# Reading a minibinder interface, mutation by mutation

Our target came from a Nocardioides response regulator transcription factor: MPTVLIVEDEPDLAQVMALAIGRAGFDVLTVDTGADARATVSRSAVDVVVMDRGLPDMDGLEATASLREDGFLGAVVVTSGHAGPEHVAACLGAGADEVLGKPFGLADLVDRVRSSTQPATVAEAG

We began with this minibinder of 66 residues: MTYVLRITRGGEVTDREFDDGEDFLDFLFETIPDPFVDYPNGVLTVTSDDPDDPVTMELTIEKPPQ

Let's first look at the site. A target helix offered the hydrophobic Leu13, Val16 and Leu19, bordered by the polar Asp12, Gln15 and Arg23. The binder's first helix lay against it, with its Glu22 and Asp26 forming salt bridges to that arginine. Nearby, the binder's third strand ran along the target loop from Lys102 to Gly105.

Every structure and binding verdict here was computed from a modelled interface, and none was measured.

## 1. Leucine 25 to tyrosine, phenylalanine 36 to valine

The first mutant changed leucine 25 to tyrosine and phenylalanine 36 to valine. Leu25, on the binder's first helix, had rested on target Leu19 and Arg23, while Phe36, on its third strand, covered target Pro103, Phe104 and Gly105.

Against the starting design, our first reference, its predicted binding was judged worse. The tyrosine added target Ala20, but the valine kept only Pro103, and binder Glu22 lost its backbone hydrogen bond to Arg23. Either mutation could have been responsible, and neither was kept.

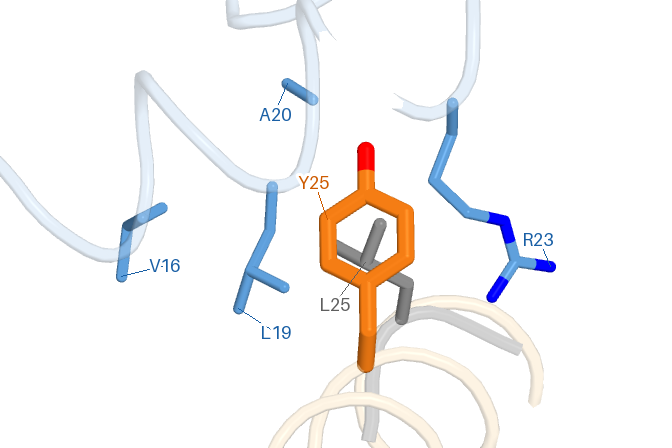
Leucine 25 to tyrosine near target Val16, Leu19, Ala20 and Arg23, with the old side chain gray, the new one orange and target residues blue. Here and below, any dashes link polar atoms that lie close in one sampled model; the text follows the consensus of the predictions, so the two can differ.

## 2. Leucine 44 to valine

Next came leucine 44 to valine, in a binder loop that had touched target Asp12, Leu13 and Val16.

The predicted effect was to improve binding, and this mutant became the reference. The valine traded target Val16 for Glu10. Elsewhere, binder Val37 reached target Leu106, and binder Ile61 gained a backbone hydrogen bond to target Asp12. The shorter side chain may have let its neighbours settle closer.

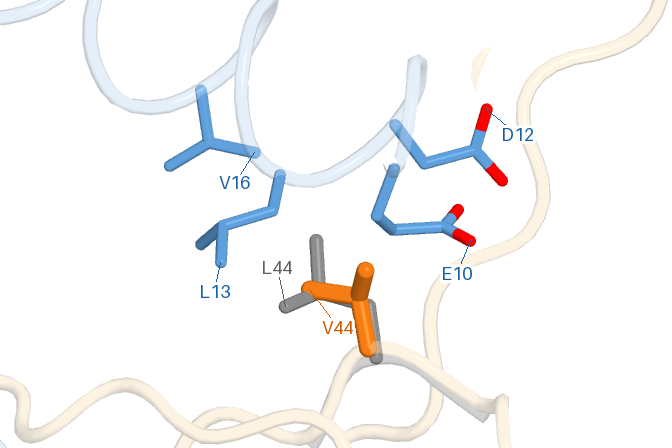
Leucine 44 to valine beside target Glu10, Asp12, Leu13 and Val16.

## 3. Lysine 63 to tryptophan

This mutant changed lysine 63 to tryptophan, in a loop near the binder's end where the lysine had no lasting contact with the target.

The model said this greatly weakened the interface, so the reference stood. The binder could no longer be placed reliably, leaving no contacts to explain why.

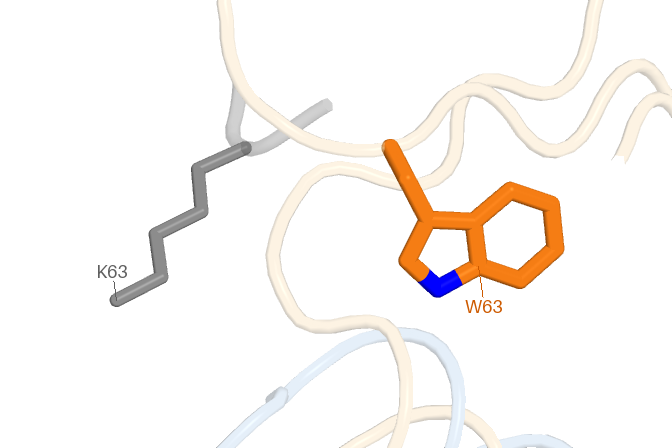
Lysine 63 to tryptophan, with the mutant laid onto the earlier design's pose.

## 4. Leucine 25 to alanine

Back on the binder's helix, leucine 25 to alanine trimmed the side chain that lay on target Leu19 and Arg23.

With this mutation, predicted binding went down, and the leucine stayed. Alanine only grazed those two residues. Binder Phe29 picked up target Ala20 and Arg23, but binder Glu22 lost both its salt bridge and its backbone hydrogen bond to that arginine. Leucine probably helped hold the arginine's flexible side chain in position for those polar contacts.

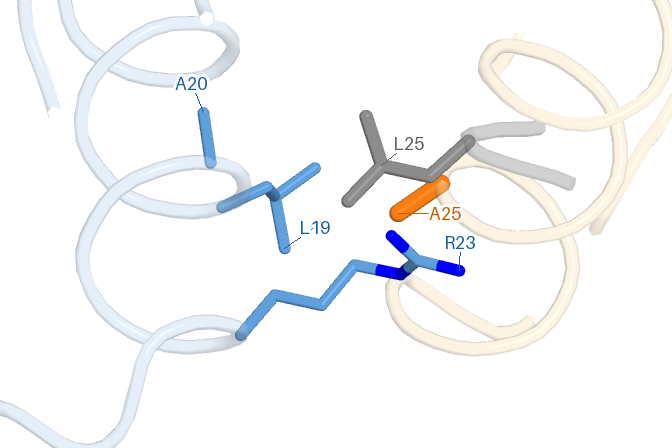
Leucine 25 to alanine near target Leu19, Ala20 and Arg23.

## 5. Tyrosine 39 to phenylalanine

Tyrosine 39 to phenylalanine removed a hydroxyl from a binder loop residue that leaned on target Glu10.

Compared with the reference, its computed binding was judged equivalent. The ring still met Glu10, suggesting that the hydroxyl added little in this setting. The reference kept its tyrosine.

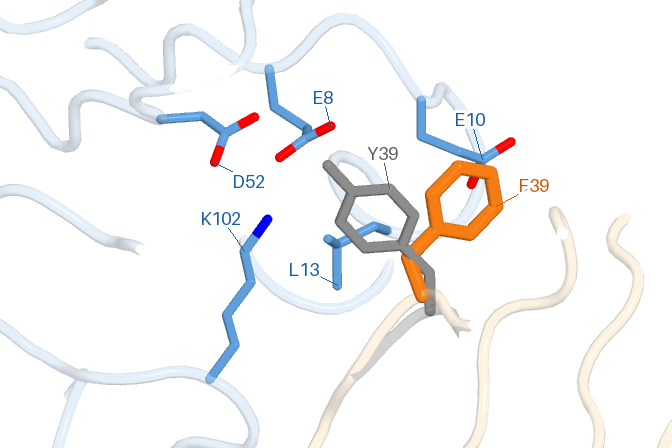
Tyrosine 39 to phenylalanine among target Glu8, Glu10, Leu13, Asp52 and Lys102.

## 6. Tyrosine 3 to phenylalanine, valine 37 to alanine

Here tyrosine 3 to phenylalanine came with valine 37 to alanine. Tyr3, on the binder's first strand, had touched target Gln15 and Leu19 and hydrogen-bonded to the glutamine. Val37, on its third strand, met target Leu13 and Leu106 and bonded backbone to backbone with Phe104.

What the pair did to predicted binding was reduce it sharply, and both were dropped. No dependable pose emerged. Losing the hydroxyl, the hydrophobic bulk or both might have been the cause.

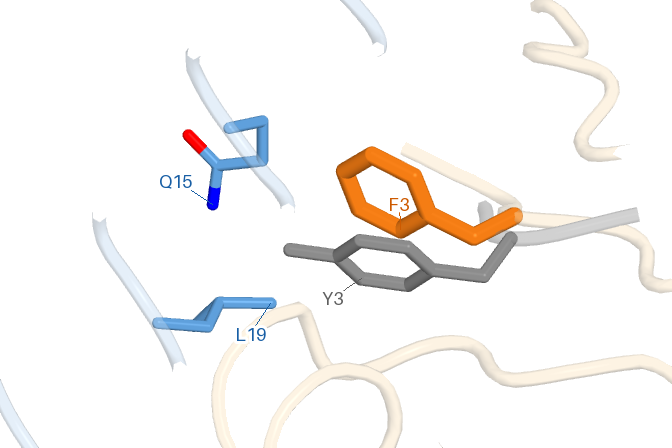
Tyrosine 3 to phenylalanine, laid onto the earlier pose, near target Gln15 and Leu19.

## 7. Phenylalanine 36 to histidine

Now consider phenylalanine 36 to histidine, where the binder's ring lay across target Pro103, Phe104 and Gly105.

The model said this left the interface about as strong, so the reference was unchanged. Histidine covered the same residues. A flat ring seemed to suit this loop even when it was more polar.

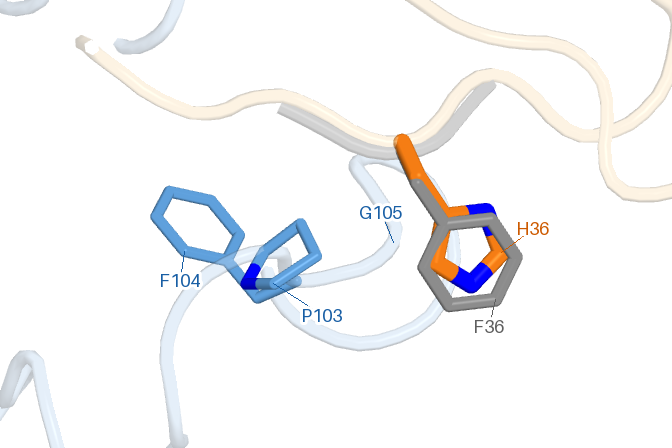
Phenylalanine 36 to histidine against target Pro103, Phe104 and Gly105.

## 8. Phenylalanine 24 to tyrosine, tyrosine 39 to phenylalanine

This mutant combined phenylalanine 24 to tyrosine with tyrosine 39 to phenylalanine. Phe24, on the binder's first helix, had sat on target Val16 and Leu19, and binder Tyr39 on target Glu10.

With both made, predicted binding fell steeply, and the reference held. Binder Phe39 kept its contact, but Tyr24 lost target Val16. Since the mutation at 39 had been neutral alone, suspicion fell on position 24, where a hydroxyl probably fitted poorly against a hydrophobic patch.

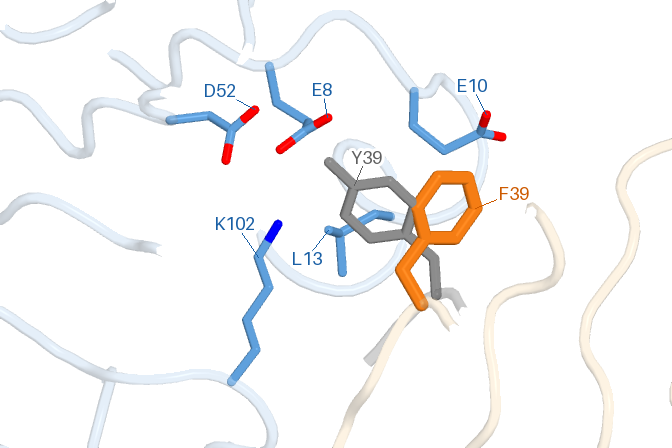
Tyrosine 39 to phenylalanine near target Glu10, Leu13 and Lys102.

## 9. Isoleucine 61 to alanine

On the binder's fifth strand, isoleucine 61 to alanine shortened a residue that pressed on target Asp12 and Gln15 and made a backbone hydrogen bond to the aspartate.

Its modelled binding was judged far worse than that of the reference, which stayed. The hydrogen bond survived, but the packing vanished, and binder Phe36 lost target Pro103. Apparently even these polar target residues offered useful surface to a hydrophobic side chain.

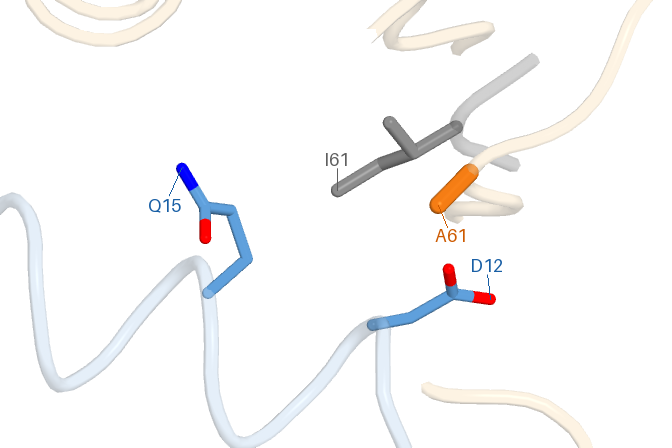
Isoleucine 61 to alanine beside target Asp12 and Gln15.

## 10. Phenylalanine 36 to histidine, lysine 63 to tryptophan

Two familiar mutations then arrived together, phenylalanine 36 to histidine and lysine 63 to tryptophan. The binder's phenylalanine had covered target Pro103 through Gly105, while its lysine had no steady partner.

Their predicted effect was to improve binding, and both entered the reference. Histidine preserved the loop contacts, while tryptophan lay against target Pro11 and Gln15 and hydrogen-bonded to Asp12. An indole offers both a broad face and a hydrogen bond donor, which plausibly helped. Yet separately, one mutation had been neutral and the other very harmful. The gain belonged to the pair, and the contacts did not explain that dependence.

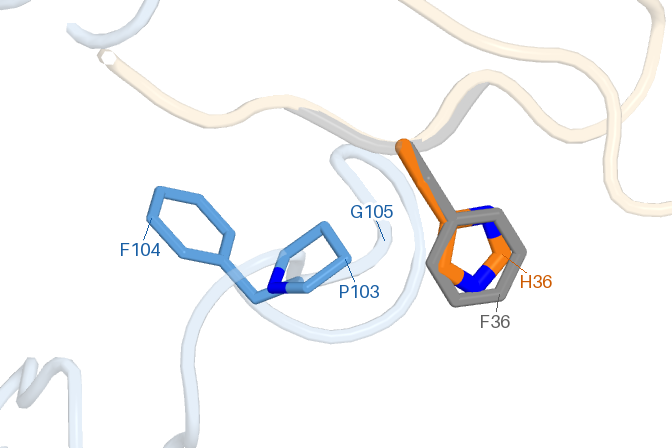
Phenylalanine 36 to histidine beside target Pro103, Phe104 and Gly105.

## 11. Valine 37 to alanine

Valine 37 to alanine now appeared alone. The binder's valine had nestled among target Leu13, Phe104 and Leu106, sharing a backbone hydrogen bond with Phe104.

The model said this severely weakened the interface, and it found no trustworthy placement. The valine stayed. Its branched side chain likely anchored the strand between the target's helix and loop, in a way a single methyl group could not.

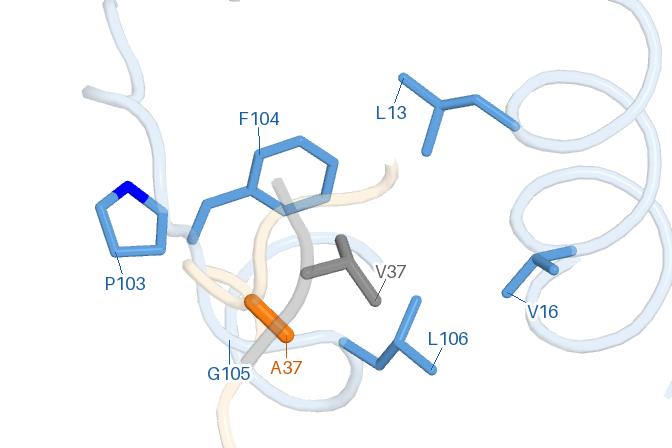
Valine 37 to alanine, laid onto the earlier pose, near target Leu13, Val16, Phe104 and Leu106.

## 12. Valine 37 to tryptophan, tyrosine 39 to asparagine

Next were valine 37 to tryptophan and tyrosine 39 to asparagine. The valine had contacted target Leu13, Phe104 and Leu106, and the tyrosine had touched and hydrogen-bonded to target Glu10.

With these mutations, expected binding went down, and neither was retained. Tryptophan kept the valine's contacts and added target Val16, while asparagine left Glu10 for target Leu13 and a hydrogen bond to Lys102. Crowding at 37 or the missing ring at 39 may have outweighed the new contacts.

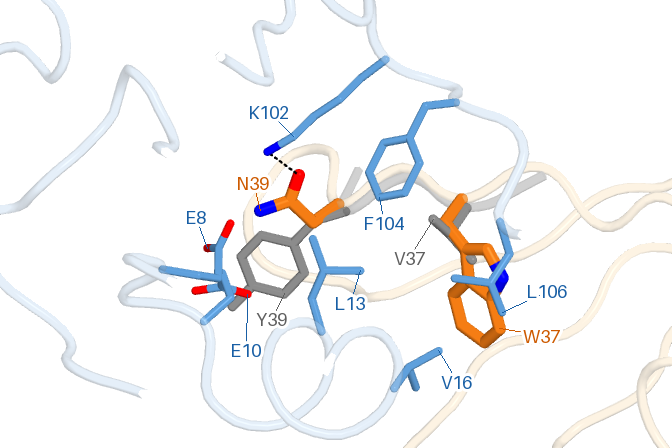
Valine 37 to tryptophan and tyrosine 39 to asparagine among target Glu10, Leu13, Val16, Lys102, Phe104 and Leu106.

## 13. Leucine 25 to serine, valine 37 to methionine

This mutant paired leucine 25 to serine with valine 37 to methionine. The leucine had covered target Leu19 and Arg23, and the valine target Leu13, Phe104 and Leu106.

Its predicted binding was judged far worse, leaving the reference in place. Methionine held the old contacts and reached target Val16. Serine hydrogen-bonded to Arg23 but gave up the packing, binder Glu22 lost its bonds to that arginine, and binder His36 lost target Pro103. The echo of alanine at 25 suggested that serine contributed, though methionine could not be cleared.

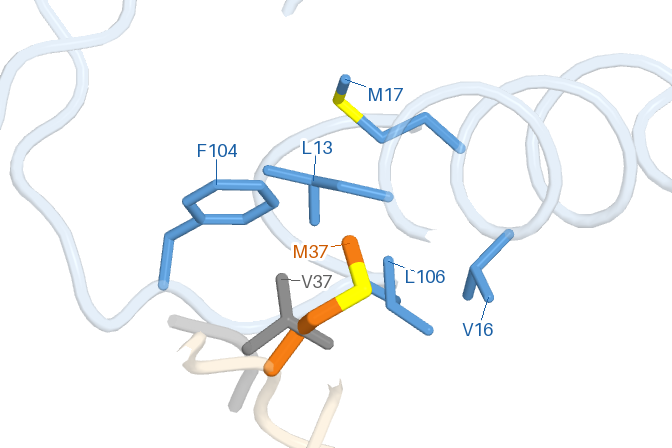
Valine 37 to methionine near target Leu13, Val16, Met17, Phe104 and Leu106.

## 14. Valine 37 to alanine, tyrosine 39 to phenylalanine

Here valine 37 to alanine joined tyrosine 39 to phenylalanine. The valine had sat against target Leu13, Phe104 and Leu106, and the tyrosine had bonded to target Glu10.

What this did to computed binding was reduce it greatly, so the reference remained. The binder shifted, and neither new residue held a lasting target contact. The alanine was probably sufficient, given its effect alone.

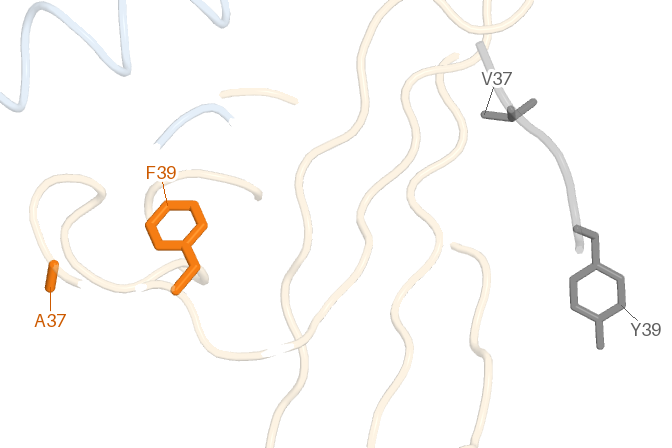
Valine 37 to alanine and tyrosine 39 to phenylalanine, with the old binder laid onto the new pose.

## 15. Glycine 21 to tryptophan, valine 37 to tyrosine

Glycine 21 to tryptophan and valine 37 to tyrosine added two aromatic side chains. The glycine, on the binder's first helix, had just brushed target Leu19, while the valine met target Leu13, Phe104 and Leu106.

The model said the pair greatly weakened the interface, and both were discarded. Without a reliable pose, excess bulk at either position remained only a guess.

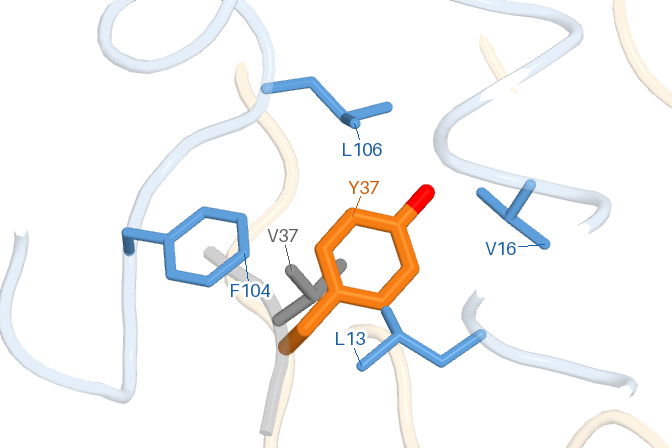
Valine 37 to tyrosine near target Leu13, Val16, Phe104 and Leu106.

## 16. Phenylalanine 24 to arginine, aspartate 38 to methionine

Then came phenylalanine 24 to arginine and aspartate 38 to methionine. The ring had rested on target Val16 and Leu19, and the aspartate, on the binder's third strand, on target Lys102 and Pro103.

With both made, predicted binding dropped a long way, and the reference stood. No convincing pose remained. Burying a charge against hydrophobic residues was a plausible cost, but the two mutations were not tested apart.

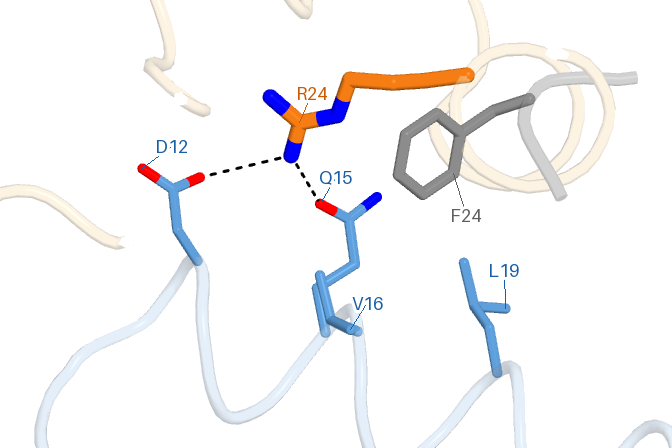
Phenylalanine 24 to arginine near target Asp12, Gln15, Val16 and Leu19.

## 17. Valine 46 to phenylalanine, threonine 60 to lysine

This mutant carried valine 46 to phenylalanine and threonine 60 to lysine. Val46, on the binder's fourth strand, had no regular target contact, and Thr60, on its fifth, only skimmed target Asp12.

Its predicted binding was judged better, and it became the reference. Phenylalanine reached target Val16, while lysine still only skimmed Asp12, and binder Pro35 and Val37 stopped packing against target Leu106. The ring may have filled space left by shortening binder residue 44, although the lysine's charge near an acidic residue could also have helped.

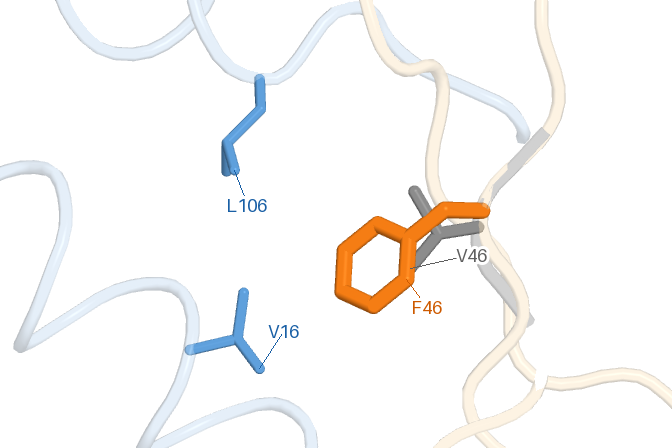
Valine 46 to phenylalanine near target Val16 and Leu106.

## What the target wanted

That last mutant was the best overall, with a confidently modelled interface and far better predicted binding than the start. It carried His36, Val44, Phe46, Lys60 and Trp63.

Here is its sequence: MTYVLRITRGGEVTDREFDDGEDFLDFLFETIPDPHVDYPNGVVTFTSDDPDDPVTMELKIEWPPQ

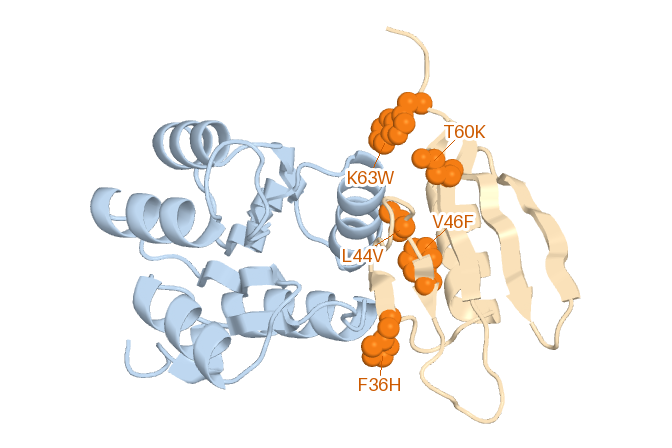
The whole final complex, with the target pale blue, the binder pale orange and side chains that differ from the start as orange spheres.

So what should you take away? Along the target loop, the predictions favored a binder strand bonded to the backbone of target Phe104, with a compact, branched valine at 37 and a flat ring at 36. At binder position 39, either tyrosine or phenylalanine served when compared directly.

Along the target helix, they favored hydrophobic cover: binder Phe24 on target Val16 and Leu19, binder Ile61 on target Asp12 and Gln15, and binder Leu25 on target Arg23, with acidic neighbours pairing with the arginine's charge. They preferred valine to leucine at binder position 44, and rewarded Trp63 together with His36, and Phe46 together with Lys60.

The binder mutations to avoid, by these predictions, were alanine at 25, 37 or 61, and tryptophan at 63 without its histidine partner. Polar groups at 24 and larger side chains at 37 also looked unfavorable, though each was seen only alongside another mutation.